# Fitting an antibody to a helical face of an HPt domain

How can one binder cover exposed hydrophobic side chains while also suiting the charges around them? That is the problem posed by this target, an HPt domain-containing protein from Bacteroidota, whose helices set leucines and aromatic rings among glutamates, lysines and histidines.

Target sequence: MEQPNLNYIKELSGGDAGFEKKLIGVVQTELPQEIAEYEGNMNDSAFAKAAENVHKIKHKLGIVGLEKGYELAIAYEDELKEGKSTLKEEFDSILTAVIHFIKDL

Starting antibody Fv: VH: EVQLVQSGAEVKKPGASVKVSCKASGYTFTDYIISWVRQAPGQRLEWMGYIYPKTGKTKYNEKFTGRVTITRDTSASTAYMELSSLRSEDTAVYYCARDLVKAYFSGVIEFAYWGQGTLVTVSS VL: DIQMTQSPSSLSASVGDRVTITCRASQDIDGYLNWYQQKPGKAPKLLLYYADRLQSGVPSRFSGSGSGTDYTLTISSLQPEDFATYFCQQSDDYPLTFGGGTKVEIK

Predicted starting complex, target first:
């Protein structure tokens, strides 16, 4: 089972703790706001706007090492552009896991 | 040491095809995305597409739709780019480049390692 | 496609000068911006990634800044080996796109 982790952040930073902390801070600052906007757009059935939110969120999923979550987000972004939301529950469960992970850092 | 060694220069006529190879060494070939990027004389770099060698998954710049094919041979640690229906505007140096980080994260690409470039000249 | 506009297209500078190159994206690219150096007849070399992260082996006189649509590469004290063309590249969305380049020449 895939779980959020710091492996890709550590590879990008090459052992530079300052850069590592900066990337973690960016995710901690930006992701909650991006999720809130996503939820608002989904509540309004504004699927095209929600796809824009998923675009930014998927980059954060990649940064925290969620390879399968990143691929799911690609498919979800695409289906939202087509007015479909069949992946919503699975995507939302990933968001819950990531929010828990970044709060504990 | 990471190395990407490309095949030699090519001279082609309009309408022909060209296939450029990129042999990788010094790392686990299947772990990193390889992109193809070209540069016409005096012009900016243009990203043509990528391949993830582990799965063979590709993504292409739609500018080249129907003309570019990127493949790989994992047993030879080699990526290939084939460009068909060549035009004089395709005269350029073609580079292969490897991503900085391991490639489950295929949406963000930093071109950390580059091949030496392959000049393709298209002239009548 | 995300358009990347660099300025200036060229500049002349002396060894020791502080050099600033700008790159503007046609839309917010959220810090997904890389910088490359290219010398004549050579492949590009990655200098910075994620706007301000210095690639291994790149001298600390190179630095990056910016957010949203506006990004800057700074060379704090130009050295003889820094005369080259510099390109930005966004990695926020496909197709990946490059700036037109800034040629830095000896004054």
């Amino acid at each position: 089972m895939e779980q959020p982790n710091l492996n890709y952040i550590k590879e990008l930073s090459g052992g530079d703790a300052g850069f590592e902390k900066k990337l973690i801070g960016v995710v901690q600052t930006e992701l909650p706001q991006e999720i809130a906007e996503y939820e608002g757009n989904m509540n309004d059935s504004a699927f095209a706007k929600a796809a824009e939110n998923v675009h930014k969120i998927k980059h954060k999923l990649g940064i925290v090492g969620l390879e399968k979550g990143y691929e799911l987000a690609i498919a979800y972004e695409d289906e939202l552009k087509e007015g479909k939301s069949t992946l919503k529950e699975e995507f939302d469960s990933i968001l819950t896991a990531v929010i828990h992970f970044i709060k504990d850092l | 040491e990471v190395q990407l060694v490309q095949s030699g220069a090519e001279v082609k006529k309009p309408g022909a095809s060209v296939k450029v190879s990129c042999k990788a060494s010094g790392y686990t070939f299947t772990d990193y995305i390889i992109s193809w990027v070209r540069q016409a004389p005096g012009q900016r770099l243009e990203w043509m597409g990528y391949i993830y060698p582990k799965t063979g998954k590709t993504k292409y710049n739609e500018k080249f739709t129907g003309r570019v094919t990127i493949t790989r041979d994992t047993s030879a640690s080699t990526a290939y780019m084939e460009l068909s229906s060549l035009r004089s505007e395709d005269t350029a140096v073609y580079y292969c480049a490897r991503d900085l980080v391991k490639a489950y994260f295929s949406g963000v690409i930093e071109f950390a390692y580059w091949g030496q470039g392959t000049l393709v000249t298209v002239s009548s | 496609d995300i358009q990347m506009t660099q300025s200036p297209s060229s500049l002349s500078a002396s060894v020791g000068d502080r050099v600033t190159i700008t790159c503007r994206a046609s839309q917010d690219i959220d810090g997904y911006l890389n910088w490359y150096q290219q010398k004549p007849g050579k492949a590009p070399k990655l200098l910075l990634y994620y706007a301000d992260r210095l690639q291994s082996g790149v001298p600390s006189r190179f630095s990056g800044s910016g957010s949203g649509t506006d990004y800057t590469l700074t060379i704090s004290s130009l050295q003889p080996e820094d005369f080259a063309t510099y390109f930005c590249q966004q990695s926020d969305d496909y197709p990946l796109t490059f700036g037109g380049g800034t040629k830095v020449e000896i004054k």

The prefixes H: and L: mark the binder's heavy and light chains, each numbered sequentially rather than by an antibody scheme. Target residues have no prefix, so H59 is a target histidine. All structures and binding changes here come from computation, with nothing measured at the bench. Each mutant is made from, and compared with, the template, meaning the best design so far.

## CDR-L3, CDR-H2 and CDR-L2

Problem: What happens when L:D92→T replaces an acid in CDR-L3 with a neutral, branched side chain?

Solution: The edit is predicted to weaken binding. The aspartate hydrogen-bonds to H59 through both backbone and side chain. Losing the carboxylate may be the cause, but the mutant cannot be placed reliably on the target, so its contacts are unknown. The template stands.

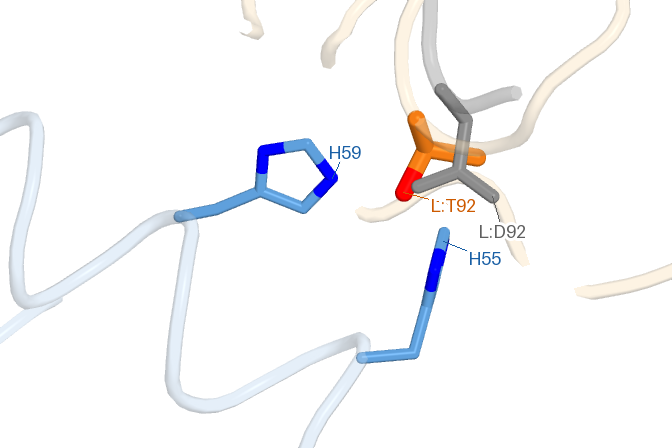
L:D92→T is shown with the old side chain in gray, the new one in orange, and target residues H55 and H59 in blue. Throughout, dashed lines are the polar contacts of just the one model drawn; some don't hold up in repeat predictions, and the text doesn't count them.

Problem: H:K57→R keeps a positive charge in CDR-H2 but spreads it over a broader group. Does that matter?

Solution: The swap is predicted to be harmless, with no real gain. Lysine forms a salt bridge with E71, and arginine reaches E67 as well. Ion pairs must compete with water, which may explain why the addition earns so little. Lysine stays.

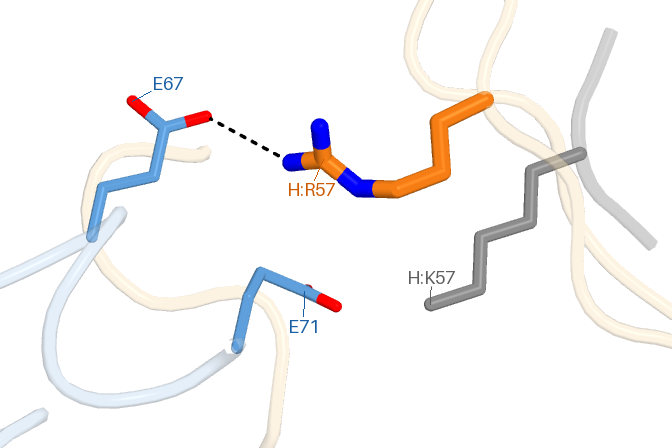
H:K57→R is shown with target residues E67 and E71.

Problem: In CDR-L2, L:R53→F trades a charge for an aromatic ring. How does this mutant fare?

Solution: It is computed to be favorable and becomes the template. Arginine hydrogen-bonds to the S13 backbone, forms a salt bridge with D16 and lies against F19. Phenylalanine gives up the polar links and rests on F19 and K22. A flat ring probably suits the F19 ring and the hydrocarbon stem of K22 better.

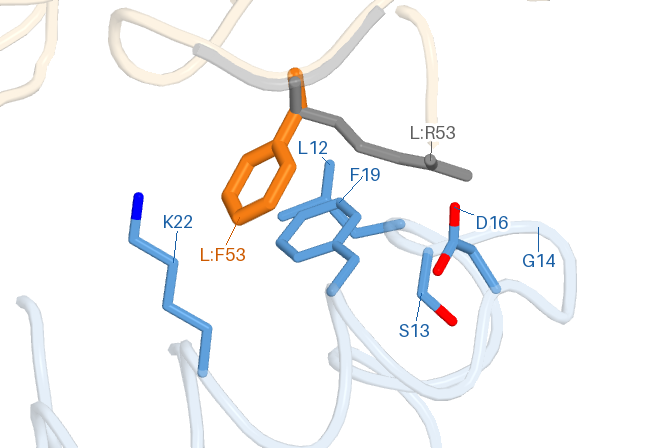
L:R53→F appears with target residues including S13, D16, F19 and K22.

## CDR-H3 and the target's N-terminal helix

Problem: H:Y104→F removes a hydroxyl from the middle of CDR-H3. What follows?

Solution: Predicted binding is essentially unchanged, and tyrosine is kept. In this template it leans on E67, whereas phenylalanine finds no lasting contact. The E67 contact therefore seems to contribute little.

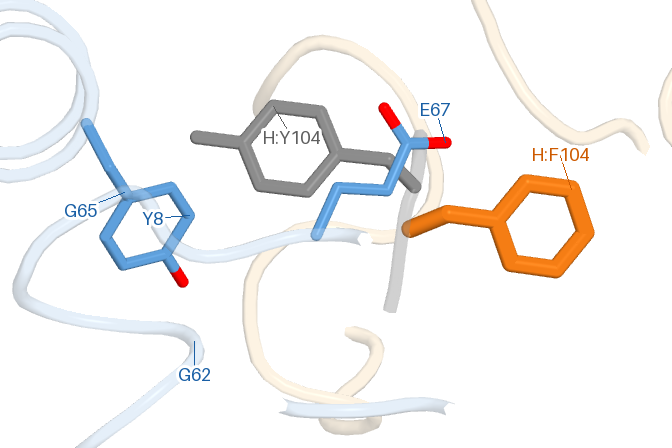
H:Y104→F is drawn with target residues Y8, G62, G65 and E67.

Problem: What does H:K102→R, an exchange of one basic residue for another, do in CDR-H3?

Solution: It is predicted to strengthen binding and is carried forward. The lysine engages E11 only through a backbone hydrogen bond. Arginine keeps that bond, lies along E11 and forms a salt bridge with it. Elsewhere, H:Y104 now meets E11, while H:F105 and L:Y32 reach I63. Pairing the guanidinium with the carboxylate may help seat these rings.

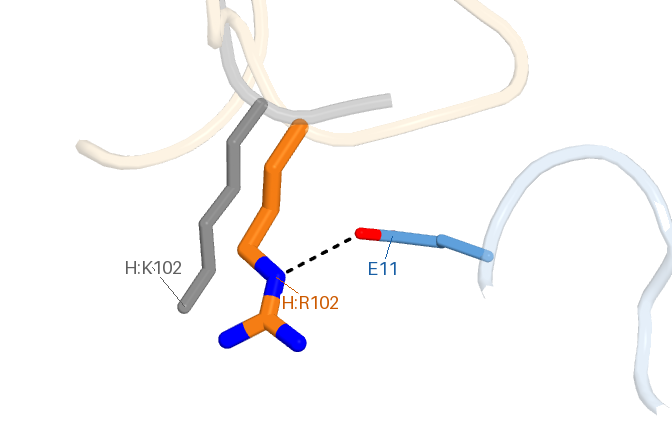
H:K102→R is shown with target residue E11.

Problem: What if H:R102→D reverses the charge at that position?

Solution: The reversal is computed to be strongly unfavorable and is discarded. The salt bridge and backbone hydrogen bond disappear, leaving aspartate only grazing E11. H:Y104 also loses its contacts with N7 and Y8 and its hydrogen bond to E11. A short acid probably repels the glutamate and unsettles this stretch of the loop.

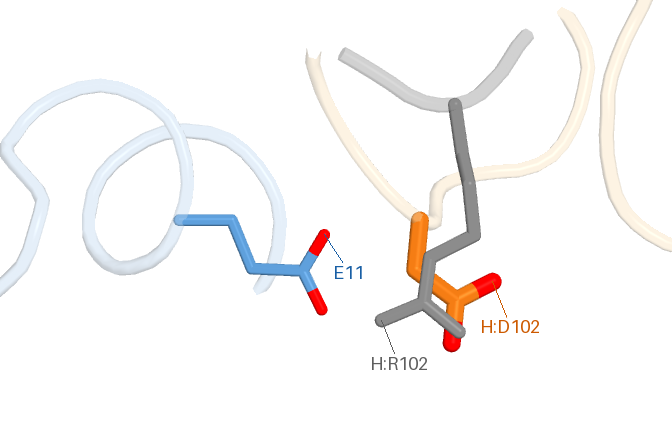
H:R102→D is shown with target residue E11.

## The light chain at the histidines

Problem: How does L:D92→T in CDR-L3 behave on the present template?

Solution: Here it is predicted to be very harmful, so aspartate remains. The aspartate now hydrogen-bonds to H55 and H59 through backbone and side chain alike. Threonine preserves these links except for the side-chain bond to H59. That bond, or the negative charge beside the histidines, appears to matter greatly.

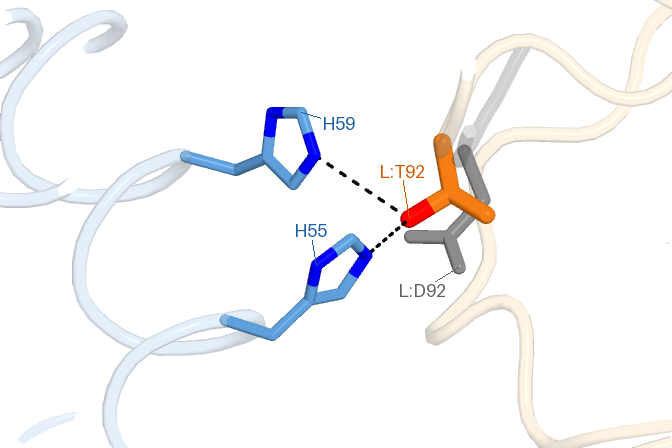
L:D92→T appears with target residues H55 and H59.

Problem: L:Y32→K puts a flexible cation in place of a CDR-L1 ring. What is the effect?

Solution: The edit is predicted to weaken binding sharply and is dropped. Tyrosine covers H59 and I63, but the lysine mutant yields no dependable structure for comparison. Lost packing and a positive charge near K60 are plausible causes.

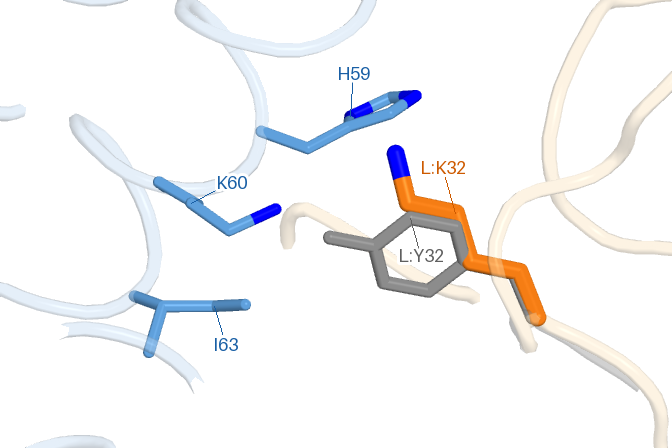
The L:Y32→K mutant is laid onto the template's pose, with target residues H59, K60 and I63.

## Aromatic side chains across the interface

Problem: H:F105→L keeps this CDR-H3 position hydrophobic but makes it smaller. How does the design respond?

Solution: The result is computed to be highly unfavorable, and the template is unchanged. Phenylalanine nestles among Y8, G62, I63 and Y70. Leucine keeps Y70 but otherwise lies against E67 and E71. H:Y104 loses its packing against E11, and L:Y32 leaves I63. New backbone hydrogen bonds from H:S106 to H59 and from H:G107 to Y70 do not compensate. Leucine may offer too little flat surface for this spot.

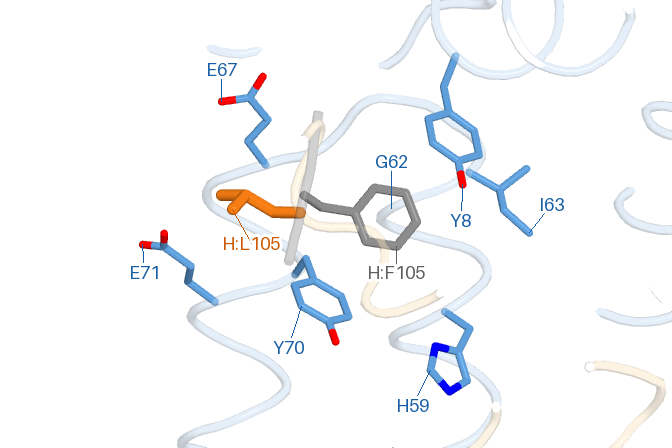
H:F105→L is drawn with target residues including Y8, G62, I63, E67, Y70 and E71.

Problem: Next door, what comes of H:Y104→I, which introduces a branched aliphatic side chain?

Solution: This edit is predicted to be harmful and is not kept. In the current template, tyrosine rests against N7, Y8 and E11 and hydrogen-bonds to E11. Isoleucine touches Y8 and G65 and has no hydroxyl to offer. H:F105 also exchanges I63 for E67, and L:F53 loses F19, suggesting that the poorer fit spreads beyond the loop.

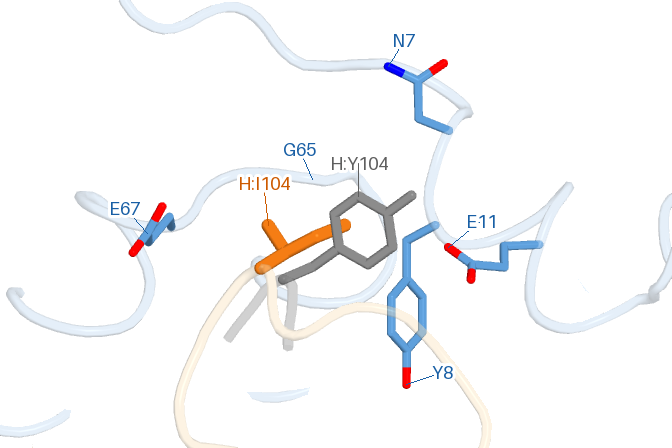
H:Y104→I is shown with target residues N7, Y8, E11, G65 and E67.

Problem: Arginine is charged like lysine but ends in a flat group. What does L:Y32→R do in CDR-L1?

Solution: It is computed to be unfavorable, so tyrosine stays. Arginine still lies against H59 and even hydrogen-bonds to it, but it gives up I63 and brings its charge close to K60. H:F105 loses I63 too, and H:V108 leaves H59. Together with the lysine mutant, this suggests that a neutral ring fits here better than a cation.

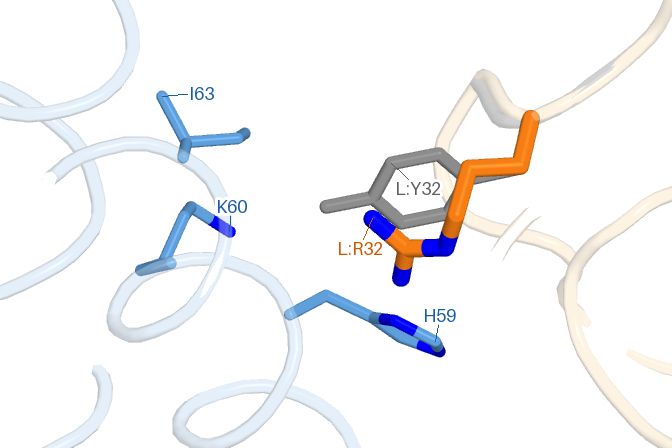
L:Y32→R appears with target residues H59, K60 and I63.

Problem: L:F53→H gives CDR-L2 a smaller, more polar ring. Does anything change?

Solution: The edit is computed to be about neutral, and phenylalanine is retained. In this template, phenylalanine touches F19, K22 and L23, while histidine keeps F19 and hydrogen-bonds to D16. The binder also shifts, taking H:V101 off Y8, E11 and L12 and bringing H:R102 against Y8. Gains and losses seem to balance, with either ring able to cover F19.

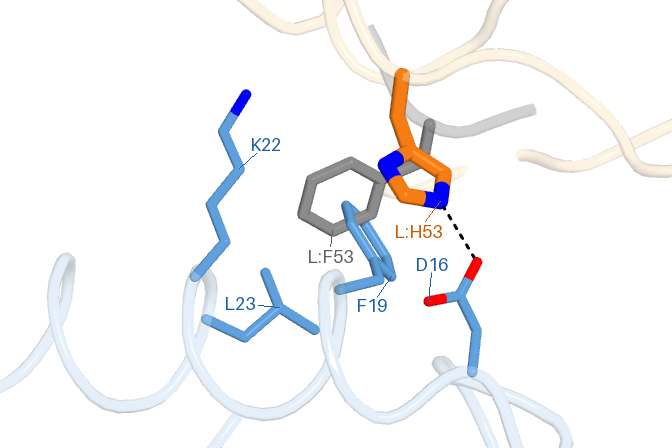
L:F53→H is drawn with target residues D16, F19, K22 and L23.

Problem: How does CDR-H3 take the larger ring of H:Y104→W?

Solution: Binding is predicted to weaken, and the mutant is set aside. Tryptophan loses the tyrosine's hold on N7, Y8 and E11 without finding a stable partner. Its neighbor H:F105 also comes away from G62, I63 and Y70. The bulkier ring probably does not fit where tyrosine sits.

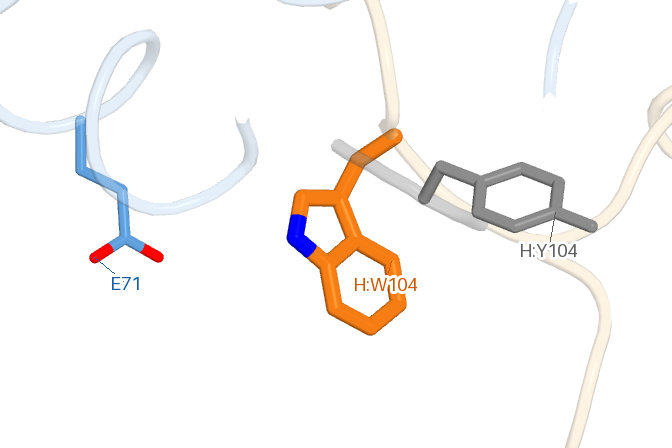
H:Y104→W is shown with target residue E71, the template being laid onto the mutant's pose.

## The heavy-chain loops from base to tip

Problem: H:D99→T removes a negative charge at the base of CDR-H3. What is the outcome?

Solution: The edit is predicted to be helpful, and this mutant becomes the template. Neither aspartate nor threonine stays in touch with the target, so contacts do not explain the gain. An effect on loop shape or overall charge is possible.

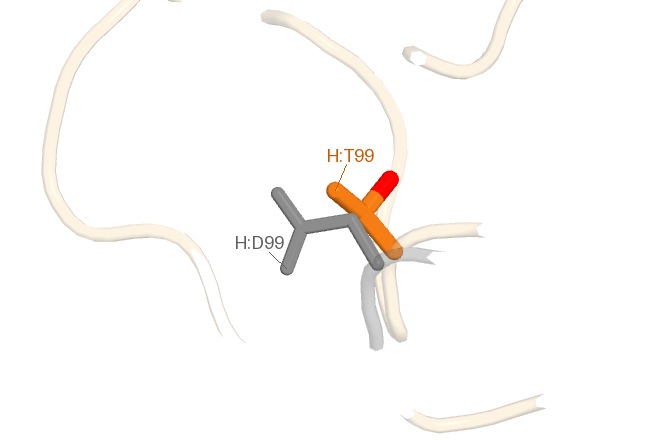
H:D99→T is shown with no target residue near enough to draw.

Problem: Toward the other end of CDR-H3, H:E110→I also removes an acid. How does it compare with the template?

Solution: It is computed to be unfavorable, and glutamate stays. The glutamate has no persistent target contact, and isoleucine only brushes L12. The interface offers no clear reason, though the glutamate may support the loop from within the antibody.

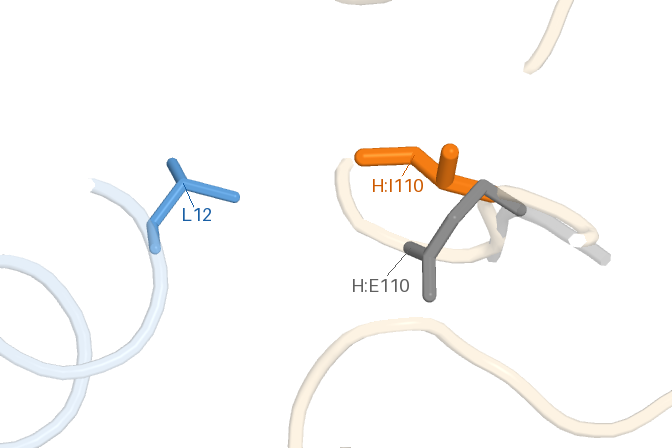
H:E110→I appears with target residue L12.

Problem: What happens when H:P53→L replaces a rigid proline in CDR-H2?

Solution: The edit is predicted to make little difference and is not adopted. Neither residue settles against the target, which may be why the position tolerates the swap.

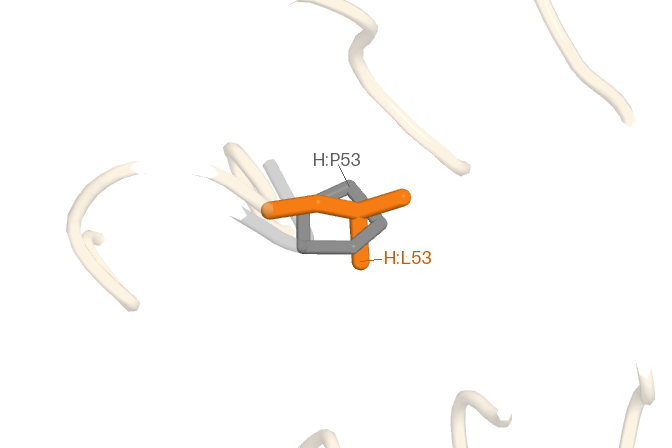
H:P53→L is drawn alone, as no target residue lies close by.

Problem: H:F105→W enlarges an aromatic side chain in the middle of CDR-H3. What does that bring?

Solution: It is predicted to be harmless but no better, so phenylalanine stays. Tryptophan keeps Y70 and exchanges Y8, G62 and I63 for E67. Leucine loses those same partners at a heavy cost, so the lost contacts alone cannot explain the difference. A broad aromatic face against Y70 may be what matters.

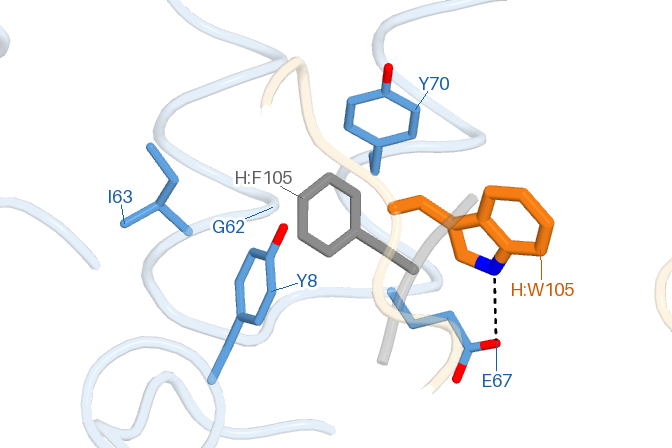
H:F105→W is shown with target residues Y8, G62, I63, E67 and Y70.

## The whole interface

The best design carries L:R53→F/H:K102→R/H:D99→T and is computed to be far more favorable than the start, with a confidently modelled interface.

Final sequence: VH: EVQLVQSGAEVKKPGASVKVSCKASGYTFTDYIISWVRQAPGQRLEWMGYIYPKTGKTKYNEKFTGRVTITRDTSASTAYMELSSLRSEDTAVYYCARTLVRAYFSGVIEFAYWGQGTLVTVSS VL: DIQMTQSPSSLSASVGDRVTITCRASQDIDGYLNWYQQKPGKAPKLLLYYADFLQSGVPSRFSGSGSGTDYTLTISSLQPEDFATYFCQQSDDYPLTFGGGTKVEIK

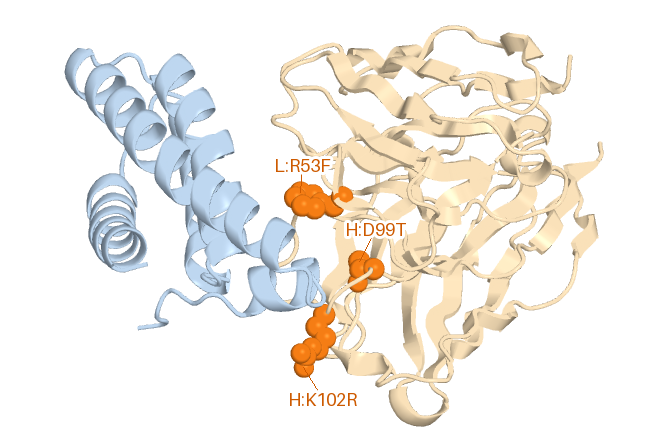
The final complex shows the target in pale blue, the binder in pale orange, and the side chains that differ from the start as orange spheres.

The predictions favor aromatic rings over the target's nonpolar patches. H:105 does well with phenylalanine or tryptophan against Y70, L:32 with tyrosine over H59 and I63, and L:53 with phenylalanine or histidine against F19. H:104 favors a ring of tyrosine's size, although phenylalanine is shown to match it only on a template that lacks its hydrogen bond to E11.

Among polar groups, the predictions favor arginine at H:102 facing E11 and aspartate at L:92 facing H55 and H59, while either lysine or arginine serves at H:57 beside E71. Away from direct contact, they prefer threonine to aspartate at H:99 and glutamate to isoleucine at H:110, so removing acids is no general rule.

The computed outcomes argue against an acid at H:102, a cation at L:32, threonine at L:92, leucine at H:105, and isoleucine or tryptophan at H:104. On this target, a ring or charge matched to its neighbors appears to count for more than simply adding hydrogen bonds or salt bridges.